The target is a PD-(D/E)XK nuclease domain-containing protein, or possibly one domain of it. Its site was a helical surface, hydrophobic in the middle and edged by loops and charged side chains. The binder was a nanobody, numbered sequentially along its chain. All structures and binding outcomes here were computed, and none was measured experimentally.

Target: MEKKTNSLSETTPTNKANKTGNQLEQFVARTLESRGYTEFWNHKKQVFENRKAVGGKQYAQQVPCGTSIYETQRKCDFLVLNKEKFPEGLIIECKWQQSSGSVDEKYPFSLFNIIKIGVPTIILLDGGGYKKAAMDWLKDQVDPRRALIGVYSMSEFQTQVNNGFLG

Starting nanobody: QVQLQESGGGLVQPGGSLRLSCIASGRITDDFDFGWFRQVPGKERTFVSGISWATGETYYVNSVKGRFTISRDRAKNTVYLQMNSLKPEDTAVYYCAAYDDETDDLYWGQGTQVTVSS

Predicted starting complex, target first:
């Protein structure tokens, strides 16, 4: 829970958890829906069957990434499906980091995974706590021919969306 | 589950060379990637170079390109960092890291000191 008032009660009633750093994921989902995307995933179907079933603007959260049965079962944060705008699909990975730590030490390995999967991917990175050198290196790796097509803060992503990134 | 042991650090003059080794024990699969990081006292640990275990594709930060070469020997479960044309600013503790893409676990060695000084 983000408290805008200066209430120092940290209690969000929260056995439901709002635990944490999914604020960026919520922002992405709302942004997709504002641009006409609907959430859809048939958990009884294989990944390739879901990707072939796209009939418009659709997205899924926390679903297996990849294009074959031999890919890792690691889940991506968002898979965005839009045959006109993203004919190969789009993955959005969200990283919310309020302090430096082991998360930004995984950024090089996130890139290796993106390249192995081969689906166009953006990384949304916010929270302010990441090491500058790690972020600068990751931004230097943007190359649409190698799957990583963008690294954006929340506000930079909004700017891309306002300029037609999601169609 | 995975353990990493670095070796090969030491004292060298500017312009010199060192070769670091990282021996991995435990189960290493094609879902693993390896990297070298370095840390100067009082600063955070930073990425230097990486290699995909499966494909052998390599990655470098700009400050070491052309001077450092990462490689792997799959039969020995070992990753190397050949460091040439060493500069005083390369002085640091160098850590081997192994990343398991399947579990999102990151494993670290204990580090090996590299000191470049005349």
């Amino acid at each position: 829970m983000e408290k805008k008032t200066n209430s120092l009660s940290e209690t969000t009633p929260t056995n439901k958890a709002n635990k944490t750093g999914n604020q960026l994921e919520q922002f992405v989902a709302r942004t997709l829906e504002s641009r006409g995307y609907t959430e859809f995933w048939n958990h009884k179907k294989q990944v390739f069957e879901n990707r072939k079933a796209v009939g418009g603007k659709q997205y899924a959260q926390q679903v297996p990434c990849g294009t074959s049965i031999y890919e890792t079962q690691r889940k991506c944060d968002f898979l965005v499906l839009n045959k006109e705008k993203f004919p190969e699909g789009l993955i959005i990975e969200c990283k919310w980091q309020q302090s430096s730590g082991s998360v930004d030490e995984k950024y090089p390995f996130s890139l290796f995974n993106i390249i192995k999967i081969g689906v166009p991917t953006i990384i949304l990175l916010d929270g302010g706590g990441y090491k500058k050198a790690a972020m600068d290196w990751l931004k230097d790796q943007v190359d649409p021919r190698r799957a990583l097509i963008g690294v954006y803060s929340m506000s930079e992503f909004q700017t891309q969306v306002n300029n037609g990134f999601l169609g | 589950q995975v353990q990493l042991q670095e070796s090969g650090g030491g004292l060298v003059q500017p312009g010199g060379s060192l070769r670091l080794s990282c021996i991995a024990s435990g189960r290493i699969t094609d879902d693993f990637d390896f990297g070298w990081f370095r840390q100067v006292p009082g600063k955070e640990r930073t990425f230097v170079s990486g290699i995909s275990w499966a494909t052998g594709e390599t990655y470098y930060v700009n400050s070491v390109k052309g001077r450092f070469t990462i490689s792997r020997d799959r039969a020995k479960n070992t990753v190397y960092l050949q460091m040439n044309s060493l500069k005083p600013e390369d002085t640091a503790v160098y850590y081997c890291a192994a990343y398991d893409d399947e579990t999102d676990d990151l494993y670290w060695g204990q580090g090996t000191q590299v000191t470049v000084s005349s």

At the start, nanobody D33, F37, Y59 and Y99 gathered around target F109 and F112, while framework F47 lay against target P108 and W137. Each mutant was made from the baseline, the best design up to then, and compared with it. Mutations always refer to the nanobody.

## Mutant 1

The first mutant was G35V+G50R+D101A+L106I. The glycines grazed target F109 and F112, D101 formed a salt bridge with target R74, and L106 rested on target E105, K106 and F109. It ranked far lower and was dropped. No reliable pose emerged, but bulk replacing the glycines may have crowded the target's phenylalanines.

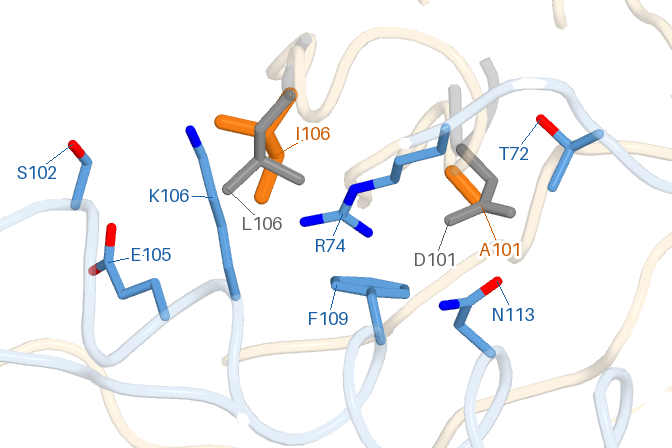
D101A and L106I, laid onto the earlier pose near target R74, E105, K106 and F109, with old side chains gray, new ones orange and target residues blue. The close-ups each come from a single predicted structure, whose polar contacts are dashed; the description keeps to bonds found in a majority of the models.

## Mutant 2

In A97F+Y99R+E102D+D104Q, A97 had brushed target F109, Y99 had lain against target K106 and F109, and D104 had bonded to that lysine. E102 had no consistent partner. Predicted binding was much weaker, and the complex could not be placed confidently. An arginine beside target K106 was one plausible liability.

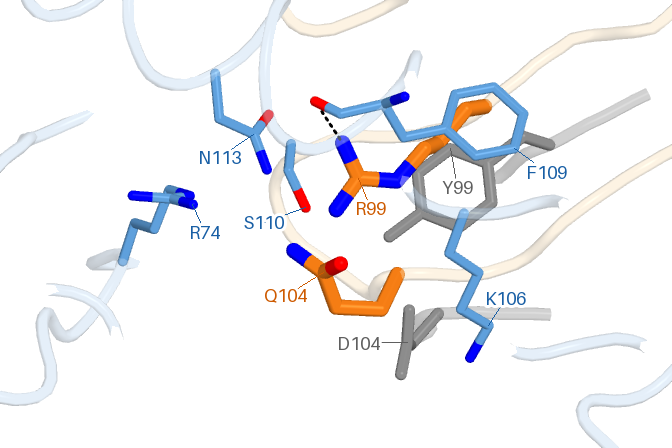
Y99R and D104Q near target K106 and F109.

## Mutant 3

D33R+D101E+E102M+L106W altered the acids paired with target K116 and R74, the unengaged E102, and the leucine over target F109. This mutant ranked far below the baseline, again without a dependable pose. Reversing the charge at 33 may have caused repulsion from target K116.

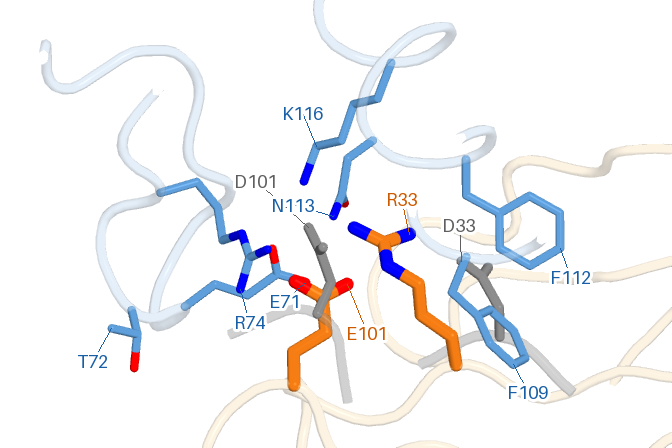
D33R and D101E near target R74, F109 and K116.

## Mutant 4

D101Y+E102L replaced two CDR3 acids. D101 had paired with target R74 and touched target N113, whereas E102 had held nothing steadily. Predicted binding was stronger, and this became the baseline. Y101 lay against target R74, F109 and N113 and hydrogen-bonded to the F109 backbone, while L102 only skimmed target Q73 and R74. The ring's broader contact probably outweighed the lost salt bridge, though neither mutation was tested alone.

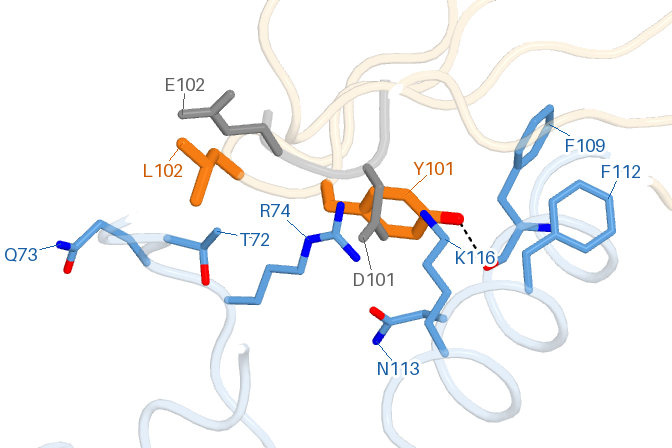
D101Y and E102L beside target Q73, R74, F109 and N113.

## Mutant 5

Next came D30N+D33N+L102E. D30 and L102 lightly touched the target loop, at Y70 and at Q73 and R74, while D33 met target F109 and F112 and paired with target K116. The mutant ranked lower. N33 kept the aromatic contacts but lost the salt bridge, a likely cost. E102 fell out of contact, and N30 behaved like its predecessor.

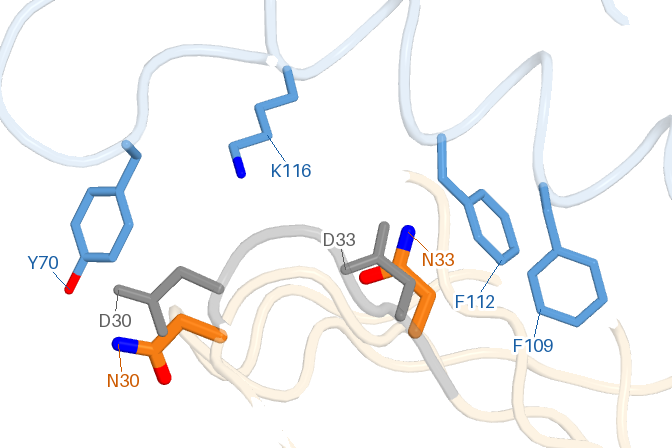
D33N and D30N with target Y70, F109, F112 and K116.

## Mutant 6

In T55D+E57V+Y101W, T55 had been free, E57 had grazed target I115, and Y101 had covered target R74, F109 and N113. The combination ranked higher and was carried forward. W101 kept those neighbors without the backbone hydrogen bond. D55 hydrogen-bonded to target T67 and, despite nearby target E71, paired with target K116, which V57 also touched. Nanobody D33 now paired with target R74 instead of K116, and D31 gained hydrogen bonds to the backbone of target T72 and Q73. The benefit plausibly came from this wider hold on the loop and K116.

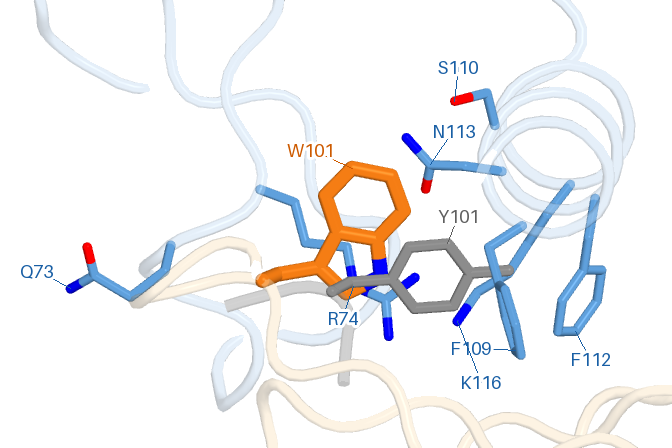
Y101W among target R74, F109 and N113.

## Mutant 7

F34Y+A97G+Y99H changed residues around target F109: F34 brushed it, A97 sat against it, and Y99 touched both it and target K106. Predicted binding was far weaker. The pose moved, H99 no longer reached target K106, G97 kept only slight contact, and nanobody D31 lost bonding to the target loop. Shrinking positions 97 and 99 may have loosened the fit.

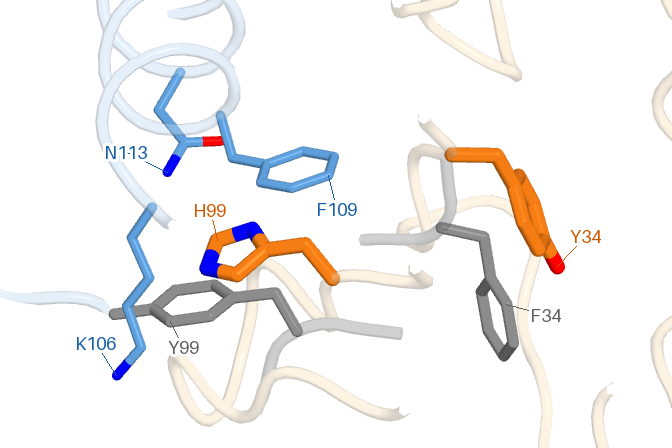
Y99H and F34Y near target K106 and F109.

## Mutant 8

D33K+Y99F replaced the aspartate bridging to target R74 and the tyrosine against target K106 and F109. It ranked well below the baseline. F99 kept the same neighbors, whereas K33 switched its salt bridge to target E71 and left target F112. The charge reversal seemed the likelier cause, although the missing hydroxyl could also have mattered.

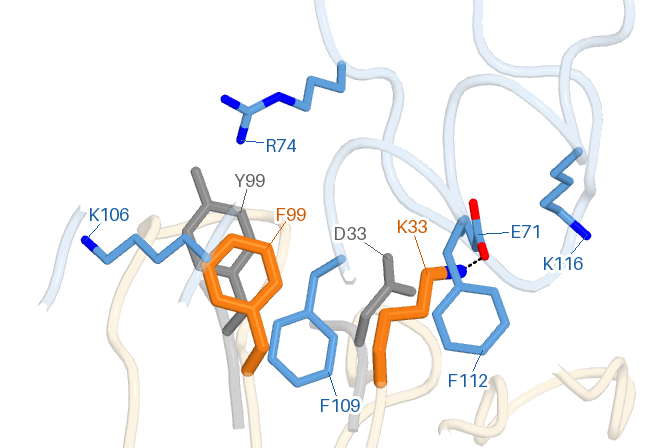
D33K and Y99F with target E71, R74, K106 and F109.

## Mutant 9

In D31G+F32Y+G35A+D55R, D31 had hydrogen-bonded to target T72 and Q73, and D55 had bonded to target T67 and K116. F32 and G35 had just reached target R74 and F109, respectively. The prediction was for much weaker binding. A35 settled against target F109, but G31 merely brushed target Y70, and Y32 and R55 found no lasting partner. Losing both polar anchors probably outweighed the added packing.

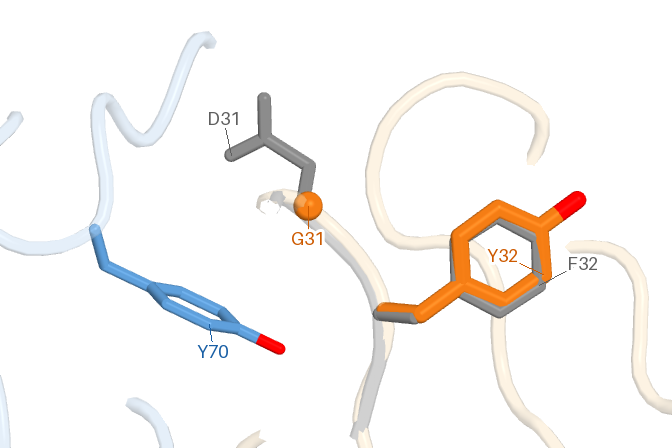
D31G and F32Y near target Y70, with the old binder laid onto the new pose.

## Mutant 10

D104Q+D105E changed an aspartate held to target K106 by a salt bridge and a backbone hydrogen bond, along with its unengaged neighbor. The pair ranked far lower. Q104 kept only the backbone bond, and E105 of the nanobody made no regular contact. Farther away, nanobody D31 lost its bonds to target T72. The local contacts did not readily explain so large a drop.

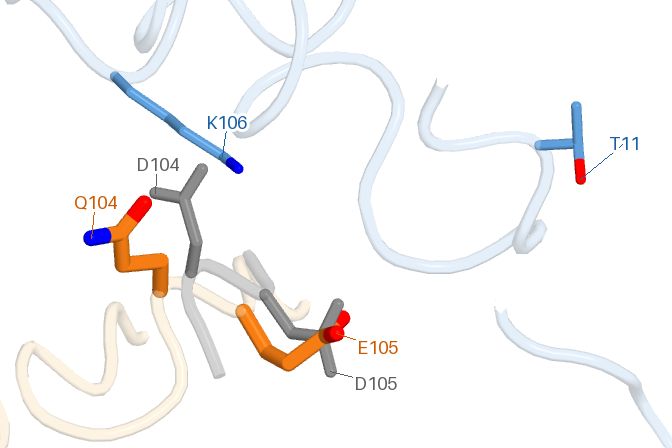
D104Q and D105E with target T11 and K106.

## Mutant 11

F32M+S52L replaced a phenylalanine skimming target R74 and a serine that touched target F112 and hydrogen-bonded to target K116. Predicted binding weakened sharply. M32 lost contact, and L52 stayed on target F112 but could not supply the hydrogen bond. Nanobody D30 and D31 also lost loop contacts, suggesting that position 52 suited something small and polar.

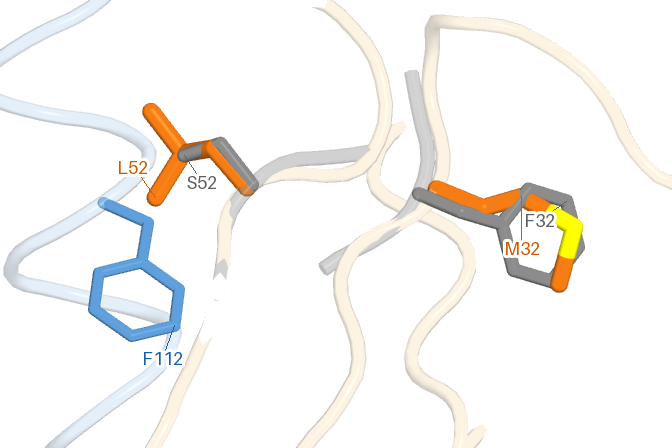
S52L and F32M near target F112, with the old binder laid onto the new pose.

## Mutant 12

In D30N+G50A+T103S+D104Q, D30 had rested on target Y70, G50 had grazed target F112, T103 had been free, and D104 had paired with target K106. This mutant ranked higher and became the baseline. A50 now sat against target F112, N30 stayed on target Y70, and S103 remained free. Q104 again kept just the backbone bond, so that salt bridge was dispensable here. The alanine's methyl filling a small gap was a plausible, unisolated reason for the gain.

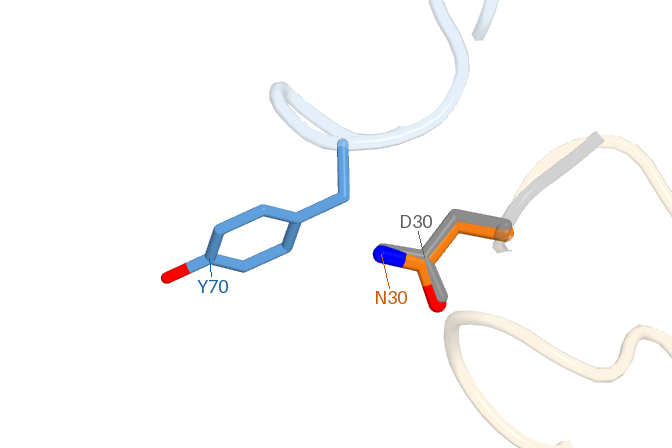
D30N beside target Y70.

## Mutant 13

D33G+I51L removed the side chain contacting target R74, F109 and F112 and changed an isoleucine at the edge of target F112. Much weaker binding was predicted. L51 remained marginal, G33 only brushed target F109, and the pose shifted, breaking nanobody D31's bonds to the loop backbone. D33 had probably helped position CDR1.

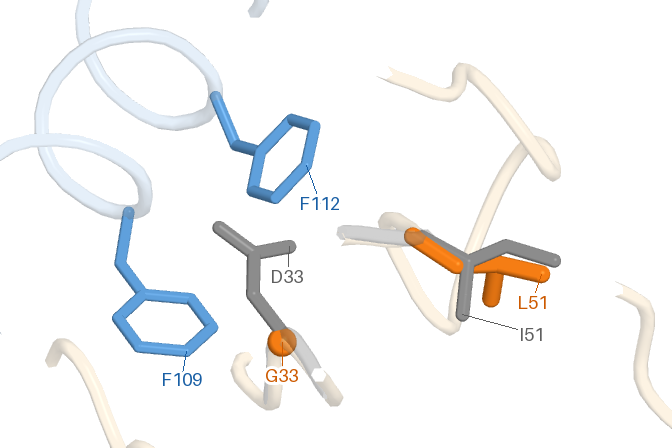
D33G and I51L near target F109 and F112, with the old binder laid onto the new pose.

## Mutant 14

N30D+A54G+W101N+Q104D changed residues touching, in order, target Y70, target E71, the patch of target R74, F109 and N113, and target K106. It ranked below the baseline. D30 and G54 lost their partners, and N101 made only a hydrogen bond to target N113. D104 regained its salt bridge, which apparently could not offset losses that included the tryptophan's broad contact.

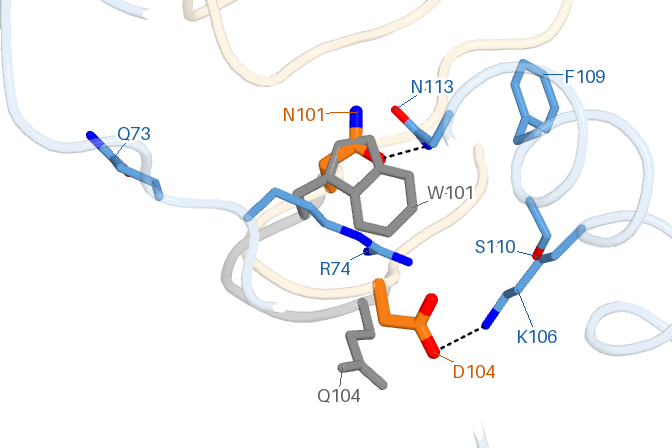
W101N and Q104D with target R74, K106, F109 and N113.

## Mutant 15

In D31Q+A50V+D55Q, D31 had gripped target E71 through Q73, A50 had touched target F112, and D55 had paired with target K116. Predicted binding was weaker. V50 reached target F109 as well, but the glutamines bonded elsewhere, Q31 to the backbone of target Y70 and Q55 to target S68. Nanobody S52 also lost its hydrogen bonds. The new bonds were probably poor substitutes for the aspartates' network.

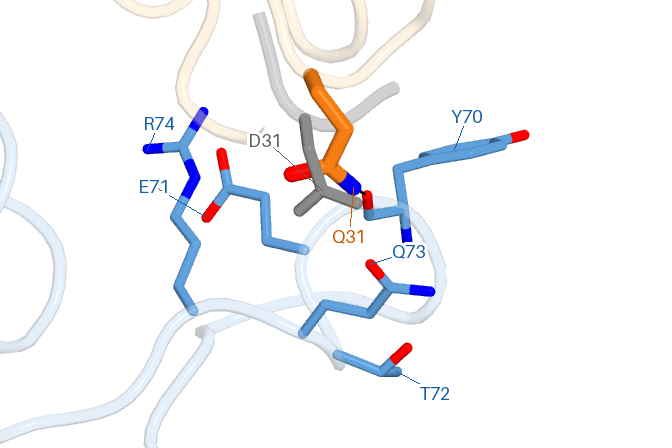
D31Q beside the target loop from Y70 to R74.

## Mutant 16

N30D+L102N+L106V altered N30 on target Y70, L102 on target Q73, and L106 across target E105, K106 and F109. The mutant ranked lower. D30 kept its contact, but N102 scarcely reached target Q73, V106 retained only target K106, and nanobody D55 lost its salt bridge. Reduced hydrophobic coverage was a likely cause.

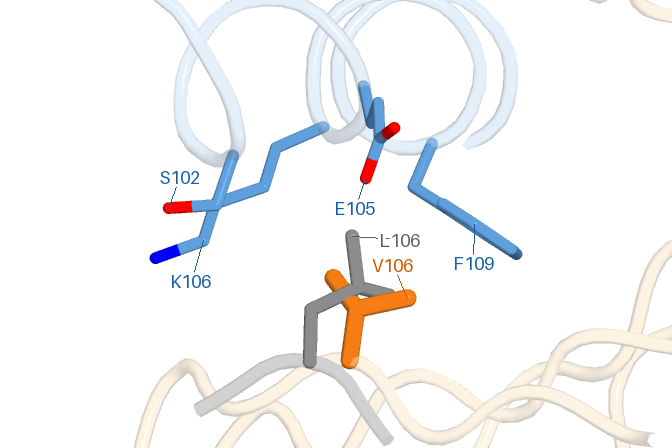
L106V near target E105, K106 and F109.

## The final design

Mutant 12 was the best overall, ranking far above the start with a confidently predicted interface. It carried D30N+G50A+T55D+E57V+D101W+E102L+T103S+D104Q.

Final nanobody: QVQLQESGGGLVQPGGSLRLSCIASGRITNDFDFGWFRQVPGKERTFVSAISWADGVTYYVNSVKGRFTISRDRAKNTVYLQMNSLKPEDTAVYYCAAYDWLSQDLYWGQGTQVTVSS

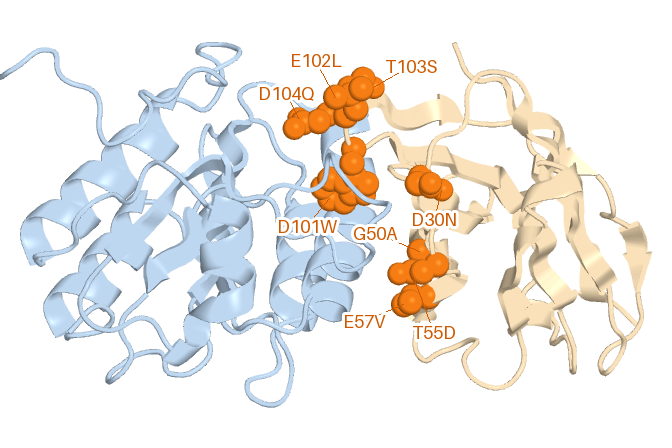
The final complex, with the target pale blue, the nanobody pale orange and side chains that differ from the start as orange spheres.

## What the predictions favor

Because mutations came in groups, these preferences were inferred. The predictions favored close hydrophobic cover of target F109 and F112: a large aromatic at nanobody 101, tyrosine at 99 and 59, leucine at 106, and alanine at 50 and 97. Framework F37 and F47 extended that cover to target P108 and W137, with nanobody E44 and R45 pairing with target K131 and E105.

At the rim, they favored short polar side chains on the nanobody: D31 for the backbone of target T72 and Q73, D33 for target R74, and S52 and D55 for target K116. Leucine suited position 102, beside target Q73, and position 104 could do without its charge.

Changes to avoid were those recurring in lower-ranked mutants: replacing D31, D33, Y99 or L106, swapping D55 for a basic or neutral residue, putting a non-aromatic residue at 101, or going larger than alanine at 50.